# A minibinder at the surface of a single-stranded DNA-binding protein

The target was the single-stranded DNA-binding protein of *Denitromonas* sp., a member of a family that coats exposed DNA during replication and repair. The site spanned a helix, several strands and a loop near the end of the chain.

Target sequence: MATLNEVRLIGNLGKDPEVREVGGTPNCTVSVATARFRKSENGREEVTQWHRVVLWGQLAEYAGRYLKKGAPVYVGGYLETRKWTDNDGQDHYTTEVVAEDLQGLGARRPAEG

Starting binder, 65 residues: MEEEFPFEEIPVLVGGNVIVVRNEEDLEEALELIREKMSDKTSEEVIEILFKILRETLRKILRSS

In silico complex, binder last:
Amino acid sequence: MATLNEVRLIGNLGKDPEVREVGGTPNCTVSVATARFRKSENGREEVTQWHRVVLWGQLAEYAGRYLKKGAPVYVGGYLETRKWTDNDGQDHYTTEVVAEDLQGLGARRPAEG
Amino acid sequence: MEEEFPFEEIPVLVGGNVIVVRNEEDLEEALELIREKMSDKTSEEVIEILFKILRETLRKILRSS
């Protein structure tokens, strides 16, 4: 039985990547904004969607070292939904894109070395 | 070096290494590696969109230098 779970995003980072270690592996969670346009009474309306993207390993290190808030990026990966329970005992589900590929698409000034 | 002018660049992650793109020769090398990495992961249409964006970014860098 075949399955397919693929996500591709091109958009902009919502915050500076901050890398941490989880179980000895670099990890970084960011948001990626994508925009769609739809008809409205006054022409076109821009609708922004925010996608939670999880980066591991070399992708996390790359993002942390080279990308900043607002950077245009390509993300390829897959959807994963995790369950968590709040302090009131209520279950919540968070859907994330787990990145398998990440590419910065913009220019940057290198840091002083 | 930093006193001459700030360099803009495109850092491209391939195979655990970063290729820093500052000119057309760097870009063509990076694009070849991106295509090799991504050809079995996504469509040619997506790859060409990425290439178009990266080429546009380099053109902006070259115009400002």
């Amino acid at each position: 039985m075949a399955t397919l779970n693929e996500v591709r995003l091109i958009g902009n980072l919502g915050k500076d990547p901050e890398v941490r270690e989880v179980g000895g592996t670099p990890n970084c969670t960011v948001s990626v904004a994508t925009a769609r346009f739809r008809k409205s009474e006054n022409g076109r309306e821009e609708v922004t969607q925010w996608h939670r993207v999880v980066l591991w390993g070399q992708l996390a290190e790359y993002a942390g070292r080279y990308l900043k808030k607002g950077a245009p990026v390509y993300v390829g990966g897959y959807l994963e939904t995790r369950k968590w329970t709040d302090n009131d005992g209520q279950d919540h589900y968070t859907t994330e894109v787990v990145a398998e590929d990440l590419q910065g698409l913009g220019a940057r000034r290198p840091a002083e070395g | 070096m930093e006193e001459e002018f700030p360099f803009e660049e495109i850092p491209v992650l391939v195979g655990g290494n970063v290729i820093v793109v500052r000119n057309e020769e760097d870009l063509e090398e990076a694009l070849e590696l991106i295509r090799e990495k991504m050809s079995d992961k996504t469509s040619e249409e997506v790859i060409e969109i990425l290439f178009k964006i990266l080429r546009e970014t380099l053109r902006k860098i070259l115009r400002s230098s």

All structures here were predicted, and every verdict on binding was computed from their interfaces rather than measured. Each candidate was made by changing the running best binder, initially the starting design.

## The target's strands and the residues facing them

The first candidate combined E2H, K41H and V46W. Glu2 had no stable partner, Lys41 formed a salt bridge with target Asp101, and Val46, in the second helix, rested against target Arg8 and Tyr74. The predicted loss was large, and the binder could not be placed reliably. Tryptophan may have been too bulky, while histidine would poorly replace lysine's charge.

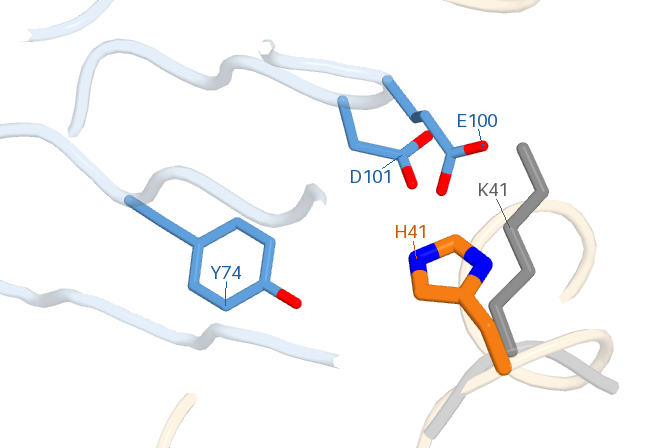
K41H, overlaid on the earlier pose, with the old side chain gray, the new one orange, and target Tyr74, Glu100 and Asp101 blue. These views use one predicted model apiece and draw its polar contacts as dashes; the text follows the consensus of the predictions, so the two can differ.

V46I and L50I altered neighbouring turns of that helix, where Val46 met target Arg8 and Tyr74, and Leu50 met target Ile10, Tyr74 and Leu105. This candidate came out ahead in the prediction and became the running best. Both isoleucines lay against target Tyr74, and binder Lys41 gained a backbone hydrogen bond to target Arg8. The branched side chains may have fitted the aromatic ring better.

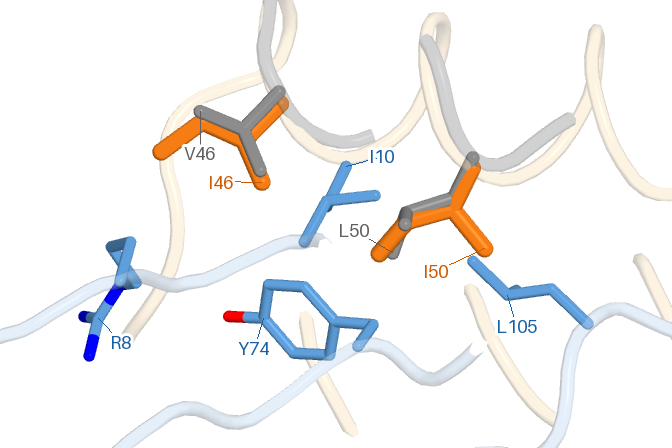
V46I and L50I beside target Arg8, Ile10, Tyr74 and Leu105.

Next came E4H, K41R and L58Q. Of the old residues, only Lys41 had a steady contact, its backbone bond to target Arg8. The candidate was predicted to bind worse and was dropped. Arg41 kept that bond and added a salt bridge to target Asp101, so the contacts did not explain the loss. Glutamine at 58 might have weakened the binder's own packing.

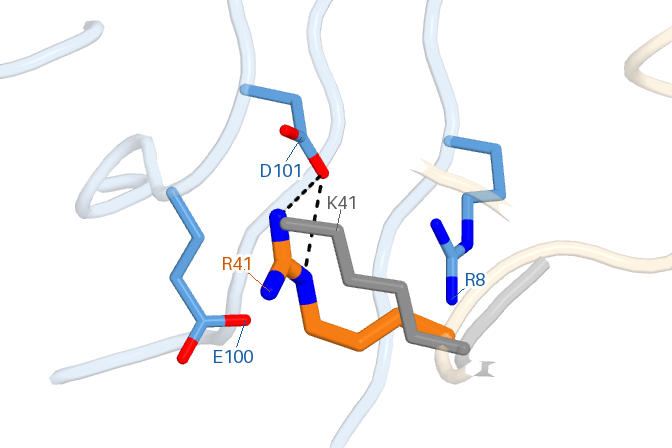
K41R with target Arg8, Glu100 and Asp101.

## The binder's first strand and helices

F7Y and I10K were then combined with K41R. Phe7 grazed target Arg108 through Pro110, binder Ile10 grazed target Gly104 and Gly106, and Lys41 bonded to target Arg8. The result fell far behind in the prediction, with no dependable pose. One possibility is that a charge at position 10 disturbed hydrophobic packing around the first strand.

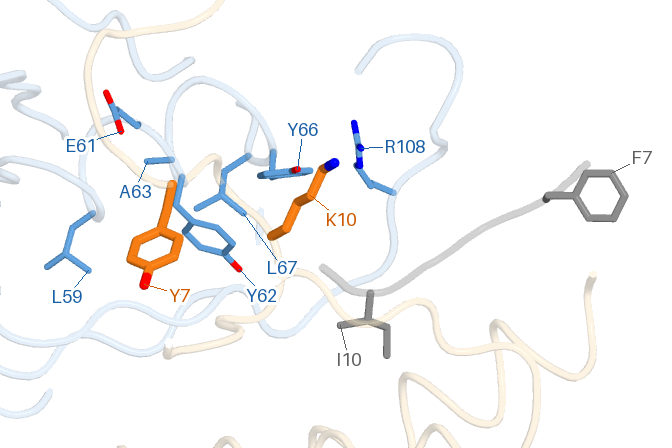
F7Y and I10K on the earlier pose, with target residues including Tyr62, Tyr66 and Arg108.

V12I lengthened a first-strand residue lying against target Gln103, while I34L reshaped a first-helix residue that only brushed it. The modelled interface improved, and both changes were carried forward. Their own contacts stayed much the same, but binder Val18 now reached target Tyr62. A small repacking within the binder may have settled its strands against the target helix.

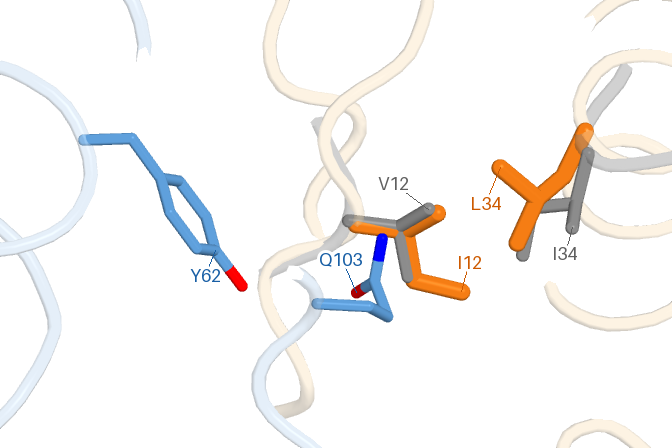
V12I and I34L near target Tyr62 and Gln103.

M38L and L54R changed one residue in each helix: Met38 had leaned on target Tyr74, and Leu54 on target Leu105. The pair was computed to be highly unfavorable, and no reliable complex emerged. Arginine probably put a charge into a nonpolar patch, though losing methionine's reach could also have mattered.

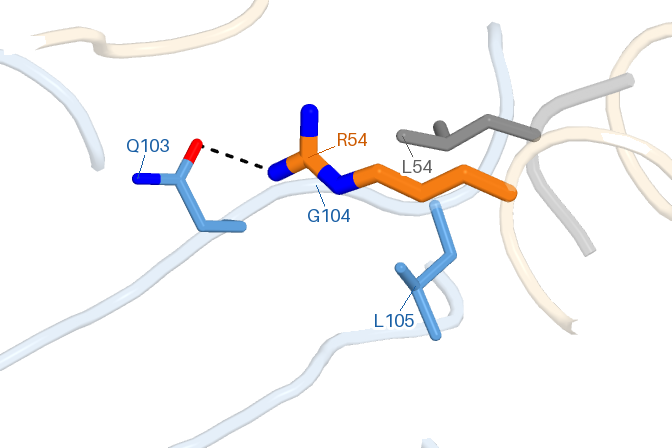
L54R beside target Gln103, Gly104 and Leu105.

## Around the target's Arg108 loop

F7L and E9R both lay in the binder's opening loop. Phe7 only skimmed the target loop, whereas Glu9 held target Arg108 through a salt bridge and a backbone-to-backbone hydrogen bond, and also touched target Pro110. A large predicted loss followed. Leu7 reached target Arg109, but Arg9 merely grazed target Ala107, and binder Glu8 lost its packing. Repulsion between Arg9 and target Arg108 was a likely contributor.

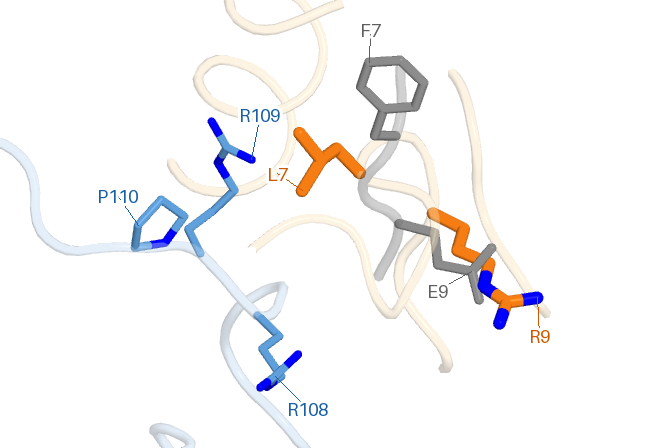
E9R and F7L with target Arg108, Arg109 and Pro110.

F7I and E9D replaced the same lightly touching phenylalanine and salt-bridging glutamate. The prediction was essentially unchanged, so the running best stayed. Ile7 made no steady contact, while Asp9 kept both bonds to target Arg108, though not the packing on target Pro110. A shorter acid apparently sufficed.

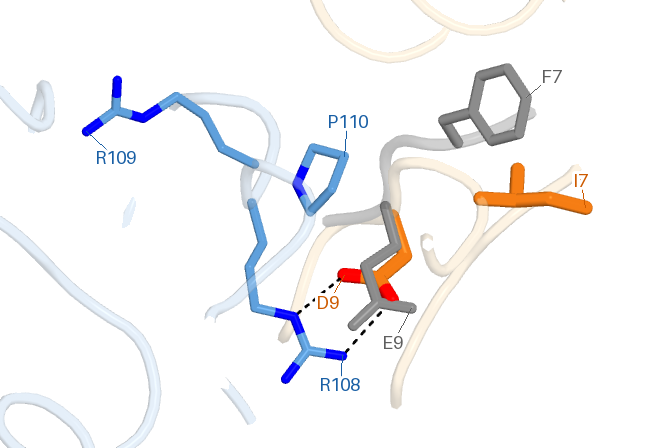
E9D and F7I with target Arg108, Arg109 and Pro110.

E9W, I10Y and K41Y introduced aromatic rings where Glu9 had paired with target Arg108, binder Ile10 had brushed target Gly106, and Lys41 had bonded to target Arg8. This candidate was predicted to bind far worse, and its position was uncertain. The lost acid and the added bulk were both plausible causes.

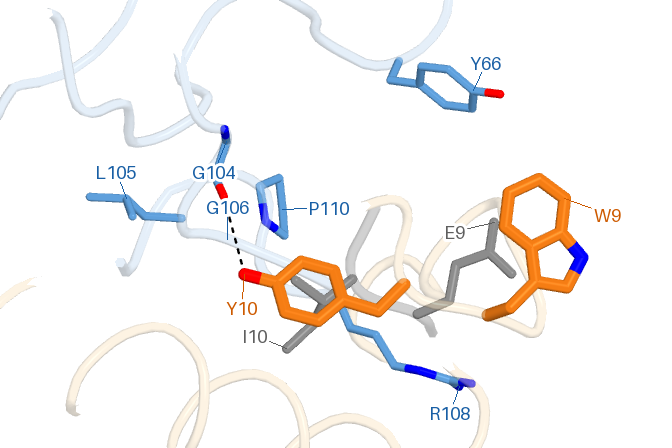
E9W and I10Y among target residues including Tyr66, Gly106 and Arg108.

Another candidate carried E8Y, L13A and T57I. Glu8 lay against target Ala107 and Arg108, and Leu13 against target Tyr62. Thr57, in the second helix, hydrogen-bonded to the backbone of target Leu105 and touched the next two residues. The modelled interface deteriorated sharply. Tyr8 added contact with target Arg109, and Ala13 still met target Tyr62 while making a backbone bond to target Gln103. Ile57 packed against the loop but lacked threonine's hydroxyl, and the missing hydrogen bond may have outweighed those additions.

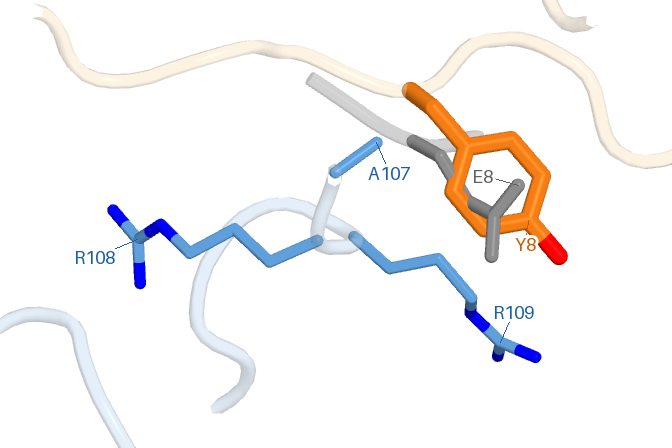
E8Y beside target Ala107, Arg108 and Arg109.

E9F and P11F replaced the acid paired with target Arg108 and a proline that nestled against target Tyr66 and Arg108, its backbone bonded to target Tyr62. They came out far behind in the prediction, without a trustworthy pose. Besides the loss of the salt bridge, a phenyl ring may not have fitted the compact proline's space.

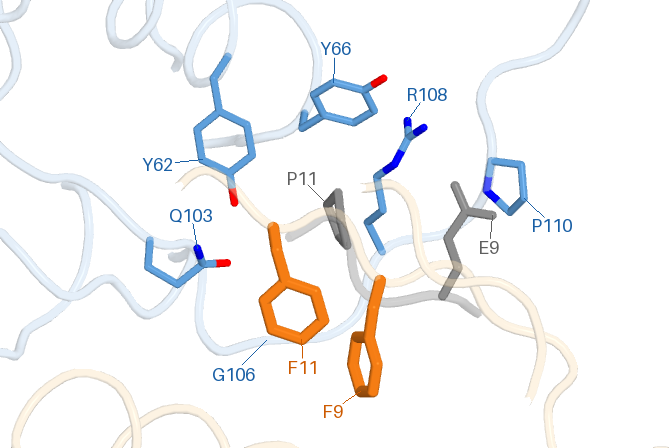
P11F and E9F on the earlier pose, with target residues including Tyr62, Tyr66 and Arg108.

E9V, G16L and T42S all fell in loops, where Glu9 engaged target Arg108, Gly16 skimmed target Gln58, and Thr42 hydrogen-bonded to target Arg8. The combination was computed to be strongly unfavorable and could not be docked with confidence. Valine cannot form a salt bridge, and leucine may have strained the turn between the binder's strands.

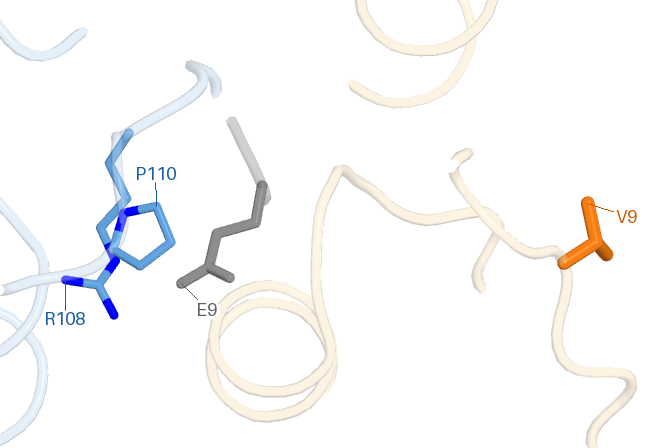
E9V on the earlier pose, near target Arg108 and Pro110.

With E9Y and L13H, the residues replaced were the partners of target Arg108 and Tyr62, respectively. Predicted binding was much worse. The binder shifted, neither new residue found a steady partner, and contacts as distant as binder Thr42 with target Arg8 disappeared. One or both old residues probably helped set the binder's orientation.

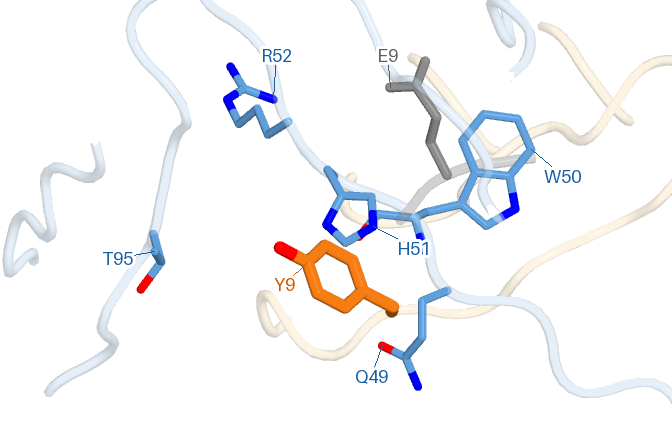
E9Y, with the old binder laid onto the new pose, near target Gln49, Trp50, His51, Arg52 and Thr95.

## The target helix and Gln103

I10V, G15R and V18H ran along the binder's two strands and their turn. Binder Ile10 grazed target Gly106, Gly15 grazed target Gln58, and Val18 sat against target Tyr62 and Tyr66. The predicted loss was large, leaving no convincing pose. Polar histidine may have suited the tyrosine rings poorly, or the turn may have needed glycine's flexibility.

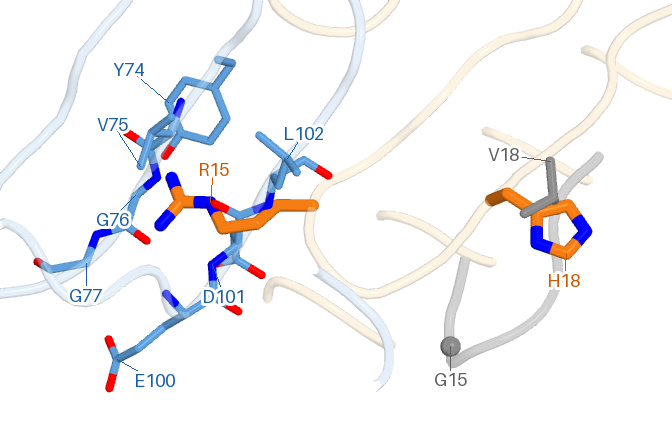
V18H and G15R on the earlier pose, with target residues including Tyr74, Glu100 and Asp101.

I12V restored the original valine against target Gln103, and L34P replaced a leucine that lightly touched the same residue. The modelled interface deteriorated greatly. Val12 kept its contact, but binder Thr42 switched from target Arg8 to Asp101, and binder Val18 lost target Tyr62. Proline lacks the backbone NH that a helix relies on, so distortion of the first helix was a reasonable suspect.

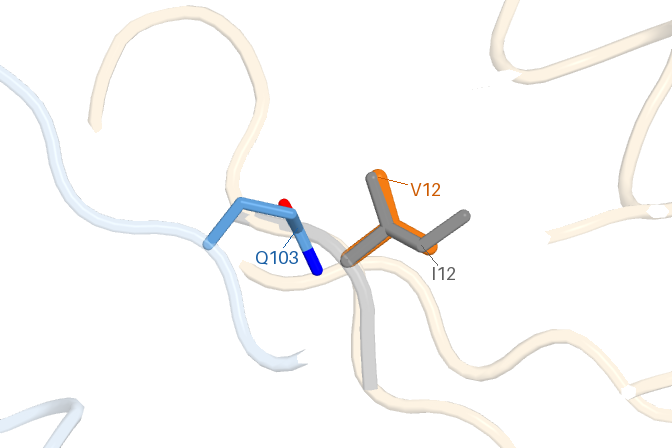
I12V next to target Gln103.

L13N, V20I and K41R followed. Leu13 rested on target Tyr62, Val20 in the second strand had no steady contact, and Lys41 made its backbone bond to target Arg8. The set brought a predicted gain and became the running best. Asn13 still touched target Tyr62, hydrogen-bonded to target Gln58 and the backbone of target Leu102, and made a backbone bond to target Gln103. Ile20 brushed target Tyr66, while Arg41 kept the backbone bond, lay against target Glu100 and formed a salt bridge with target Asp101.

Asparagine's amide can both donate and accept hydrogen bonds, which plausibly suited this polar spot. No change was isolated, however, and K41R had also appeared in candidates that fell behind.

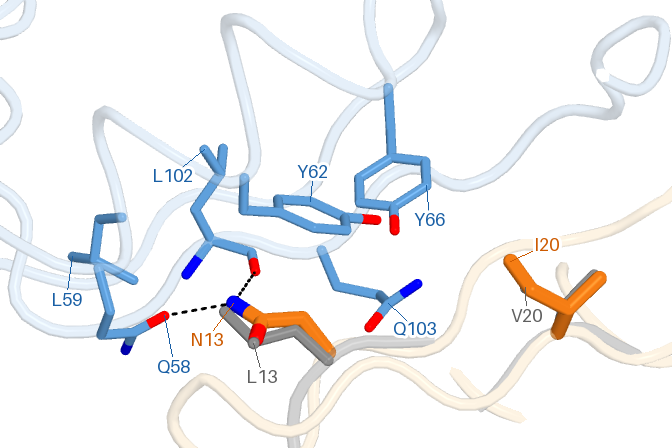
L13N and V20I with target Gln58, Leu59, Tyr62, Tyr66, Leu102 and Gln103.

## The edges and centre of the interface

E9A and I12L altered the acid bonded to target Arg108 and an isoleucine now only in light contact with target Gln103. This pair came out far behind in the prediction. Leu12 still brushed that glutamine, but Ala9 only skimmed target Ala107 and Arg108, and binder Asn13 and Gly16 lost hydrogen bonds to target Gln58. Releasing the loop, or repacking position 12, may have loosened the whole strand.

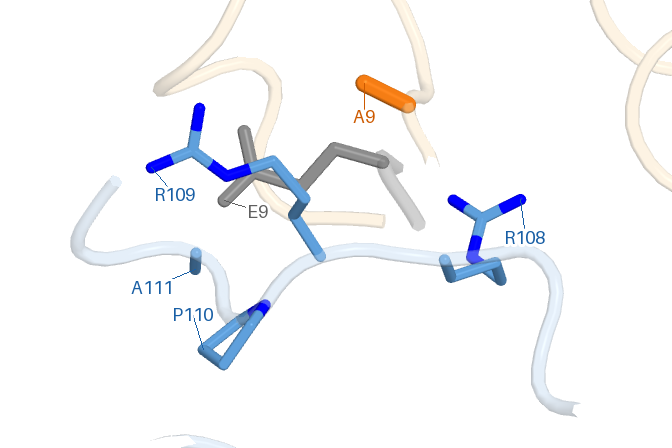
E9A beside target Arg108, Arg109, Pro110 and Ala111.

I20R and I46Y affected separate patches: Ile20 grazed target Tyr66, while Ile46 by now touched both target Arg8 and Tyr74. The changes were computed to be very unfavorable, and no pose could be trusted. As with the earlier tryptophan, a large ring at 46 may have crowded the target's strands, though the new charge at 20 could have contributed.

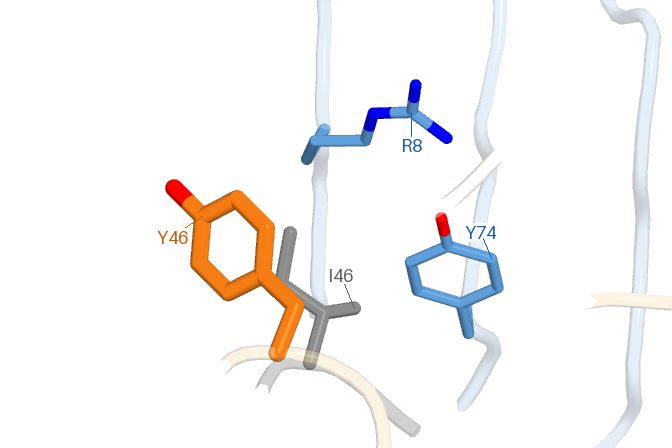
I46Y on the earlier pose, with target Arg8 and Tyr74.

I12W and N13I changed adjacent strand residues, one brushing target Gln103 and the other bonded to target Gln58, Leu102 and Gln103. The candidate was predicted to bind far worse and had no reliable placement. Isoleucine cannot make asparagine's side-chain hydrogen bonds, and tryptophan may have overfilled position 12.

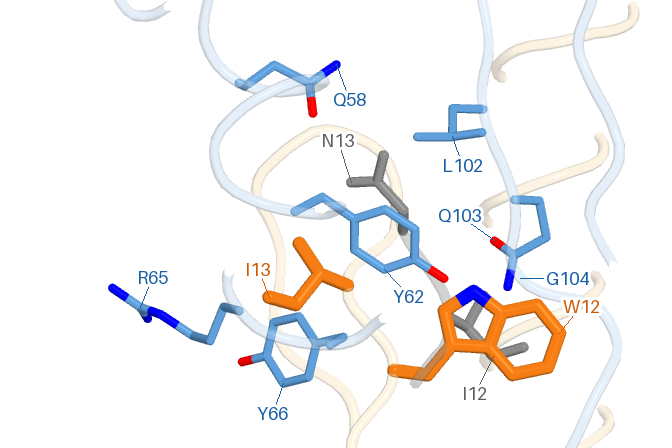
N13I and I12W on the earlier pose, with target residues including Gln58, Tyr62, Leu102 and Gln103.

## The whole interface

The overall best design carried V12I, L13N, V20I, I34L, K41R, V46I and L50I. It came out far ahead of the start in the prediction, with a confidently modelled interface.

Final sequence: MEEEFPFEEIPINVGGNVIIVRNEEDLEEALELLREKMSDRTSEEIIEIIFKILRETLRKILRSS

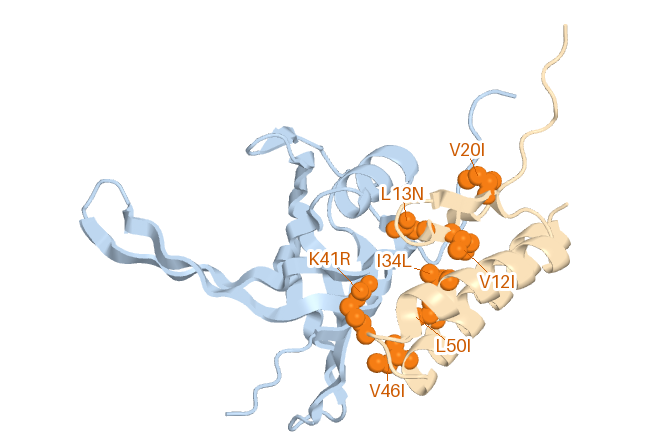
The final complex, with the target pale blue, the binder pale orange and the side chains that differ from the start as orange spheres.

The predictions favored an acid at binder position 9, facing target Arg108. Glutamate and aspartate both served, whereas every candidate with another residue there fell far behind, although each carried other changes too. Along the target helix, the favored design had compact Pro11 and nonpolar Val18 against the tyrosines, with Asn13 linking target Gln58 to the backbone of target Leu102.

Elsewhere, the predictions favored medium-sized hydrophobic side chains: binder Met38, Ile46 and Ile50 around target Tyr74, binder Ile53 and Leu54 on target Leu105, and binder Ile61 on target Ala107. Polar contacts bordered this patch, with binder Arg41 pairing with target Asp101 and binder Thr57 bonding to the backbone of target Leu105.

Because changes came in groups, the features to avoid remain inferences. The predictions disfavored candidates with large rings at binder positions 11, 12 or 46, positive charges at 9, 10, 20 or 54, no hydroxyl at 57, bulky replacements for the turn's glycines, or a proline within the first helix.